Engineer: A phenylalanine near the target's C-terminus sits among several side chains of our 64-residue minibinder. The target is UbiE, the ubiquinone/menaquinone biosynthesis C-methyltransferase from Pseudomonadota.

Target sequence: MNRSILRAAASTTLAALALLFADGVRAQTGAAPDYAAIVAAPDRSDADRQTDQRRQPAKMLAFAGVKPGMTILDMEASAGYSTELLARTVGPTGKIYAQDSAAVIERFVKDKFDTRAQKPAMQNVVHVVRNYDDPIPPEVSNLDMITFFFAYHDITYMEVDRAAMNKKMFAALKPGGFLIIADHCAKPGEGVSVGKTLHRIEEATLKQEVEAAGFKLVAEGDFLHHAEDPRDIPVFKAPVPIDEFVLKYQKPQ

Starting binder: MSSEYMEVFDEFLSYMDETGFKDPEEAMEDFLKKYSKTLKSWGFDLDELREDFKKNLEYEEEKK

The predicted pose of the binder on its target:
Amino acid sequence: MNRSILRAAASTTLAALALLFADGVRAQTGAAPDYAAIVAAPDRSDADRQTDQRRQPAKMLAFAGVKPGMTILDMEASAGYSTELLARTVGPTGKIYAQDSAAVIERFVKDKFDTRAQKPAMQNVVHVVRNYDDPIPPEVSNLDMITFFFAYHDITYMEVDRAAMNKKMFAALKPGGFLIIADHCAKPGEGVSVGKTLHRIEEATLKQEVEAAGFKLVAEGDFLHHAEDPRDIPVFKAPVPIDEFVLKYQKPQ
Amino acid sequence: MSSEYMEVFDEFLSYMDETGFKDPEEAMEDFLKKYSKTLKSWGFDLDELREDFKKNLEYEEEKK
């Protein structure tokens, strides 16, 4: 008998003991995931655990506010590092749409996402093969969240209409839904000019483009900033951690 | 997360141009050796990268 009434134990009693409501505390604790436990899941790969040291995924999930039951679009899922963490967090009642373009899959991602997708933790994931400027399947609407991690700068040197992409993302979210977007910092004044060479983008430029679609900035994360990064070295050649910005946007209610 | 597999290939091509290696396979081995710690910290498997780079170099040749 899992009433767990006893957990509710406070006995019987439910109601009697209901009077025992230590009350507001329980109301407070509803819904918040244990992000550290999700990140520590024993069936995550060693490569992903190595990546965790750089990406700080428990802080990112908490900053984003990912919750059980959410439906999320993950833009440019690649090999699915973030996709898997999102999938574990939203759980079996939630769903992740993981977008990649056919061109990037064919040349670079190949079977890496599909191999990851065999894991039980990925059973709530749908791989969406669509181009960036039309990333939403027609049957998908009213998303709770869109995640866009460390990929926007690459799109700046592709043949992609980013204004159209950003409008499509905005339209696909429910009112009050969130866009969580992060990227590698370029220097002020560089705009999109170093996306291909340094794999970086100017934060102010990205903000301008995203906000033009109607998104409102509601929070900035500071946990991936690294002041020692001079921002002038390509990210895989840098001898120091890469300075990165993290932004939480909301579609108006 | 990102198209890091495309990005790392771009950085390898840039490395090959900057260093002037004539043999792409020598450039590849030098790149992987020089940046092995950084690449592993990003979660790359170096044997997998080696295979990916070889295939992407072939793709670049066929595009010519």

Analyst: That is target F236. Every structure and binding change here is computed, with no measurement to confirm it. Substituted residues are the binder's, and their contact partners are the target's.

Engineer: In helix 1, E4 hydrogen-bonds to S78; in helix 2, Y35 rests against K237. Are E4I and Y35H tolerated without loss of affinity?

Analyst: No, predicted affinity falls sharply. I4 meets F236 instead, and H35 stays against K237. Losing the hydrogen bond may contribute, but either substitution could be responsible.

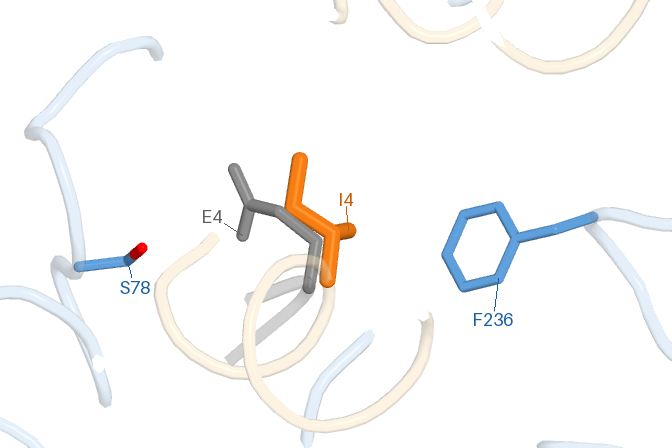
E4I near target S78 and F236, with old side chains gray, new ones orange and target residues blue. The close-ups each come from a single predicted structure, whose polar contacts are dashed; the description keeps to bonds found in a majority of the models.

Engineer: S14 grazes K237, while helix 2's W42 contacts R54, H184, V235 and F236. Does the S14H, W42D variant bind worse than the starting design?

Analyst: Yes, far worse in the prediction. H14 still only grazes K237. D42 forms a salt bridge with R54 but loses the other partners, suggesting that charge cannot replace tryptophan's broad surface.

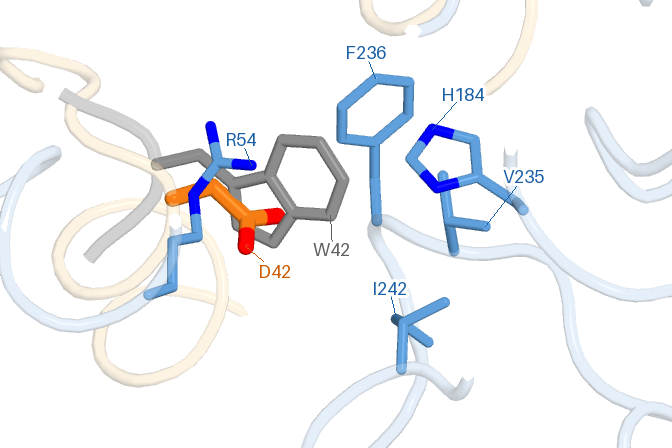
W42D with target R54, H184, V235 and F236.

Engineer: E4 bonds to S78, and helix 3's E60 pairs with R107. Before I order E4Y with E60R, do they hurt binding?

Analyst: Yes, predicted binding suffers. Y4 leans on F236, and R60 has no lasting partner. Putting a positive charge near R107 probably costs something, as may losing the S78 bond.

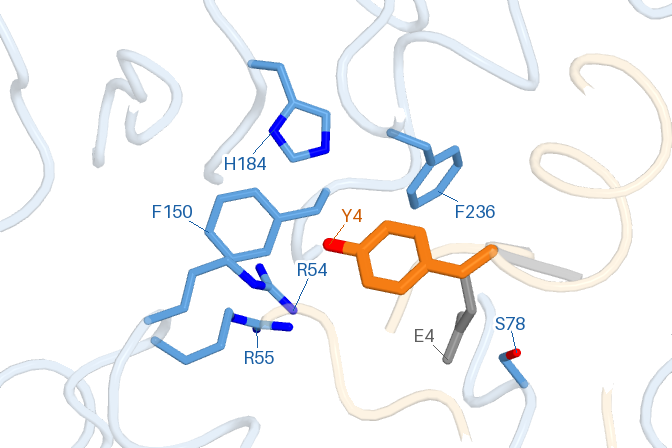
E4Y with target R55, S78 and F236.

Engineer: E11 contacts H199, P234 and F236 and hydrogen-bonds to the V235 and F236 backbone. E18 pairs with K237. Does affinity survive E11L and E18D?

Analyst: No, modelled affinity drops steeply. L11 keeps the packing but cannot make those bonds, and the shorter D18 loses K237. Their individual costs are unclear.

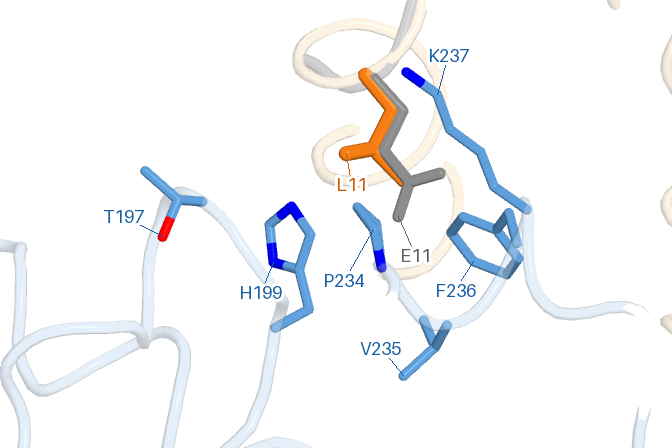
E11L with target H199, P234, V235 and F236.

Engineer: In the N-terminal loop, S2 touches F150 and A151, and its backbone bonds to S78. E11 has those same contacts around F236. Is S2G with E11T worse?

Analyst: No, it's predicted to be better and becomes the best design so far. G2 keeps S78 and adds a backbone bond to F149, perhaps through glycine's flexibility. T11 sits against F236 and K237, so the glutamate's bonds are dispensable in this combination.

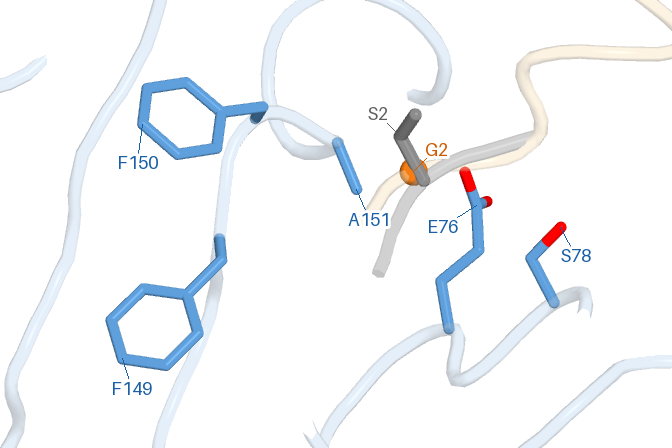
S2G with target S78, F149, F150 and A151.

Engineer: On that design, S3 touches E76 and bonds to it through the backbone, while D10 pairs with K196. Would ordering S3I with D10L hurt binding?

Analyst: No, they actually help in the prediction, and both carry forward into the best design so far. I3 contacts E76, S78, V104 and D154; L10 lies against Y157, K196 and H199. Burying more nonpolar surface plausibly outweighs the lost salt bridge. Binder E4 also trades S78 for R55 and F236.

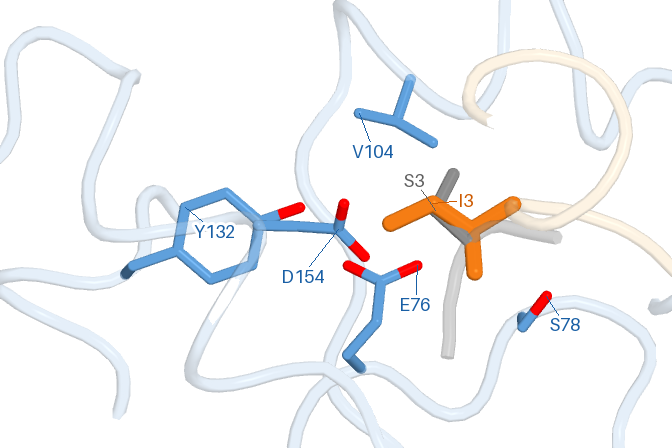
S3I with target E76, S78, V104 and D154.

Engineer: M1 only brushes R54, A79 and K112, and Y15 rests on K237. Are M1Y and Y15Q tolerated?

Analyst: No, affinity is predicted to fall. Y1 meets A79 and Q15 hydrogen-bonds to K237, but binder E18 loses its salt bridge and W42 its bond to V235. Those indirect losses may offset the gains.

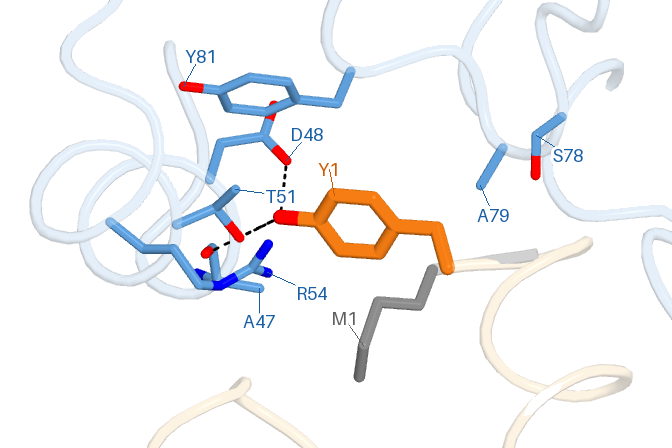
M1Y with target R54, A79 and Y81.

Engineer: E7 hydrogen-bonds to H153 and contacts H199, F236 and the similarly charged D154. Y35 lies against K237. Is E7Y with Y35E worse than the best design so far?

Analyst: Yes, much worse as modelled. Y7 bonds to H184 instead of H153, and E35 touches K237 without a salt bridge. Binder Y15 and T38 lose K237, so the ring may crowd the site, though Y35E could share the blame.

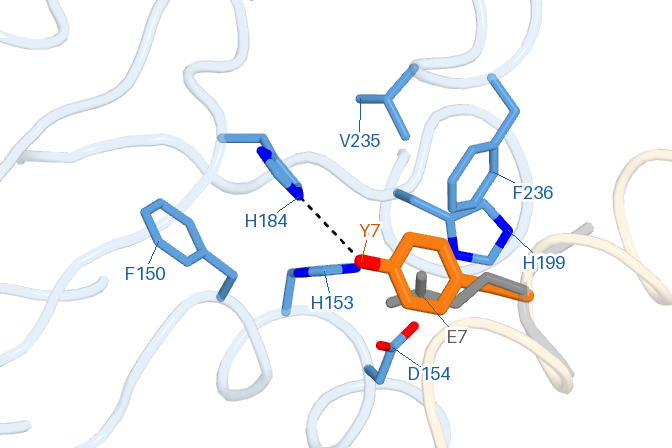
E7Y with target H153, D154, H184, H199 and F236.

Engineer: E7 holds H153, and T11 now touches only K237. Before I order E7D with T11Q, does binding suffer?

Analyst: Yes, the predicted loss is large. D7 bonds to H153 and H199 but stops packing against D154; Q11 reaches H199, P234 and F236. Binder Y15 and T38 again lose K237. Glutamate's length may matter, although the contacts don't explain so large a drop.

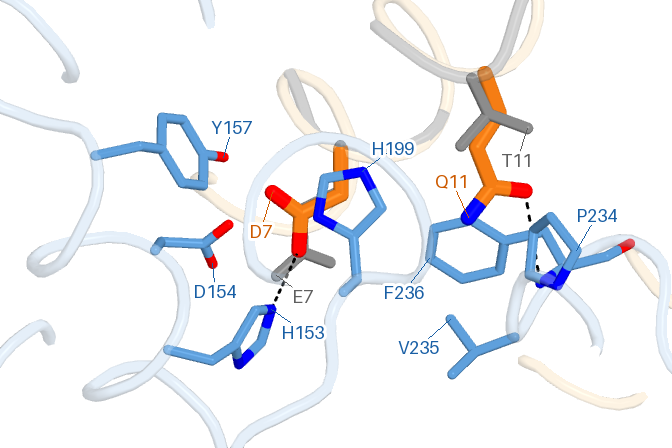
E7D and T11Q with target H153, H199, P234 and F236.

Engineer: E4 pairs with R55 and touches F236, while Y35 contacts K237. Is affinity preserved with E4D and Y35F?

Analyst: No, computed affinity declines. F35 retains K237, but D4 loses R55 and only skims S78 and F236. Position 4 may need both charge and reach, though tyrosine's missing hydroxyl could also count.

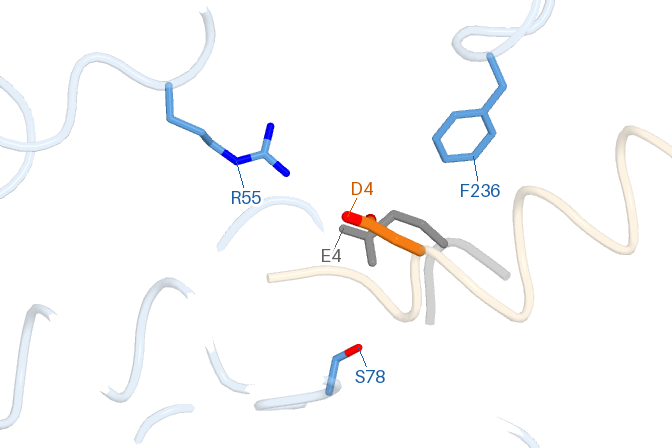
E4D with target R55, S78 and F236.

Engineer: I3 nestles among E76, S78, V104 and D154. Helix 2's T38 touches F236 and K237 and bonds to A238's backbone. Is the I3Y, T38V variant weaker?

Analyst: Yes, it's predicted to be weaker. Y3 loses D154 and the backbone bond to S78, while V38 keeps its neighbors but has no hydroxyl for A238. Both shape and hydrogen bonding may matter.

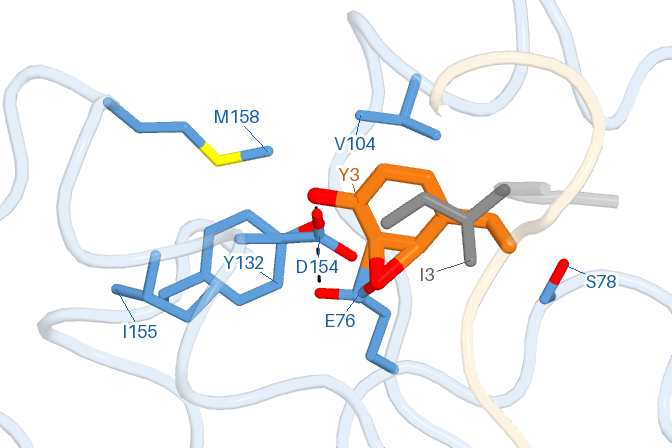
I3Y with target E76, S78, V104 and D154.

Engineer: V8 rests on F236, and F9 hardly reaches R107 and F108. Would an order with V8L and F9D compromise binding?

Analyst: Yes, predicted binding suffers. Both keep their partners, so direct contacts explain little. Binder G2 loses its S78 bond, and aspartate, a poor helix former, might unsettle helix 1.

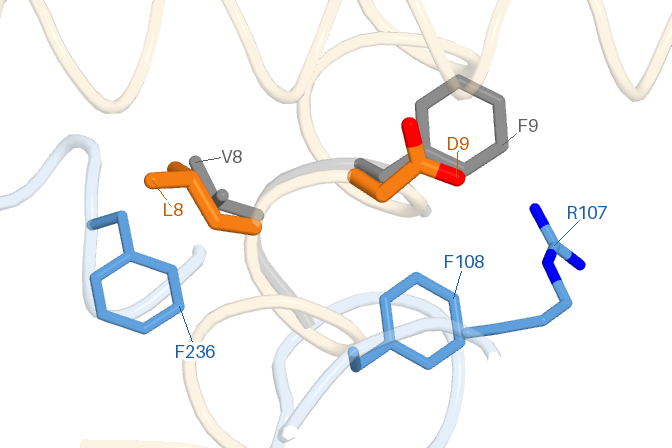
V8L and F9D with target R107, F108 and F236.

Engineer: G2's backbone bonds to S78, and Y5 lies against F108 and K112. Does the binder tolerate G2F and Y5I?

Analyst: No, expected affinity falls greatly. F2 contacts A79, V109 and K112 but loses S78, and I5 scarcely reaches F108. The new ring apparently cannot replace the backbone bond and tyrosine packing.

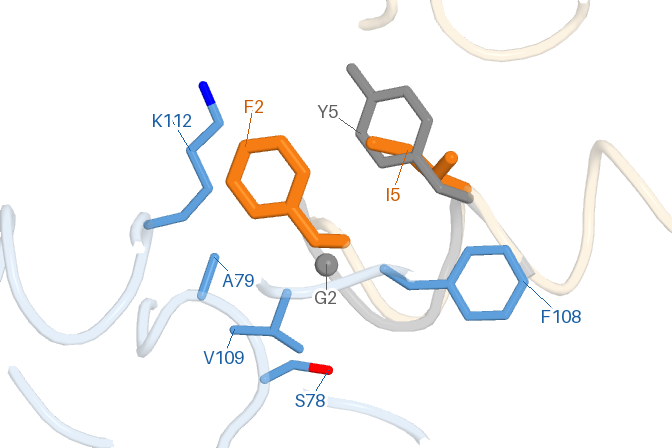
G2F and Y5I with target S78, A79, F108 and K112.

Engineer: E18 pairs with K237, and helix 3's Y59 rests on R107. Is E18A with Y59W worse?

Analyst: No, they're predicted to be comparable, and the best design so far stays. A18 loses K237, while W59 keeps a ring against R107. That salt bridge looks dispensable, unless tryptophan compensates.

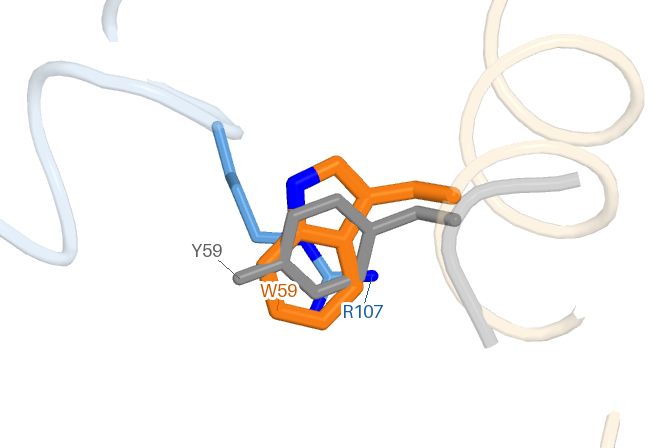
Y59W with target R107.

Engineer: I3 sits by V104 and its neighbors, and Y59 covers R107. Before I order I3Q with Y59E, do they hurt?

Analyst: Yes, modelled binding weakens. E59 forms salt bridges with R107 and K110, but Q3 retains only the backbone bond to S78. Losing isoleucine's packing probably outweighs the added charge pairing.

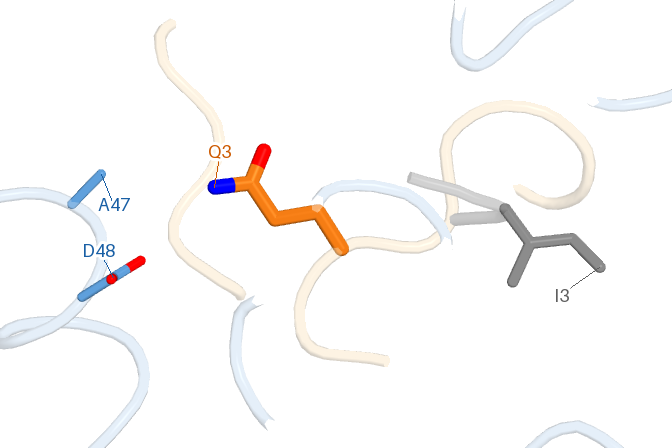
I3Q, with the old binder overlaid on the new pose, and target A47 and D48.

Engineer: Loop residue F21 and helix 2's E26 have no persistent target contacts. Are F21I and E26D tolerated?

Analyst: Yes, predicted affinity is about unchanged, and neither carries forward. Both replacements also stay clear of the target, which probably explains the result.

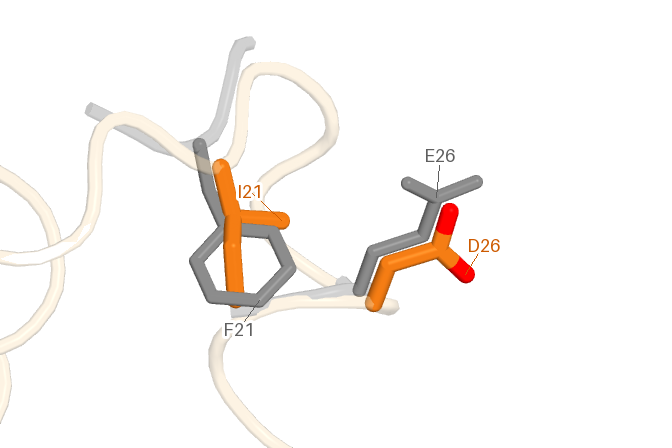
F21I and E26D, with no target residue close enough to draw.

Engineer: Which design is best overall?

Analyst: The one with S2G, S3I, D10L and E11T. It is predicted to bind far better than the start, with a confidently modelled interface.

Final binder: MGIEYMEVFLTFLSYMDETGFKDPEEAMEDFLKKYSKTLKSWGFDLDELREDFKKNLEYEEEKK

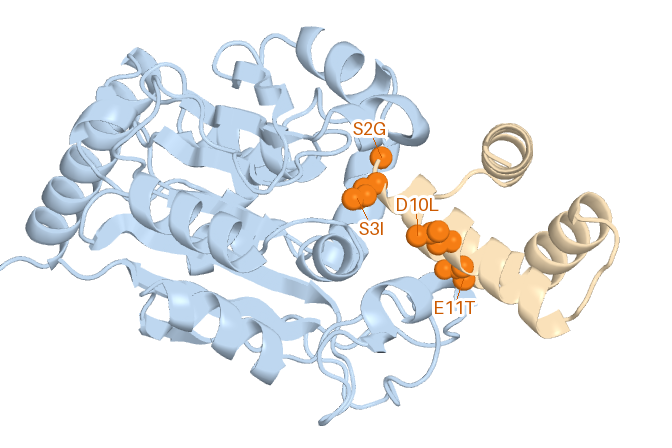
The final complex, with target pale blue, binder pale orange and changed side chains as orange spheres.

Engineer: What does this target want from a binder?

Analyst: Substitutions came in pairs, so individual preferences are inferences. The predictions favor binder helix 1 carrying the interface: glycine at 2 just before it, isoleucine at 3 by target V104, leucine at 10 by target Y157, and threonine at 11. They favor glutamates at binder 4 and 7, reaching target R55 and H153, and binder Y5 and M6 against target F108. Around target F236 and K237, they favor keeping binder V8, Y15, Y35, T38 and W42.

They argue against shortening those two glutamates, putting rings at binder 2, 3 or 7, placing positive charge near target R107, and trading broad packing for a salt bridge.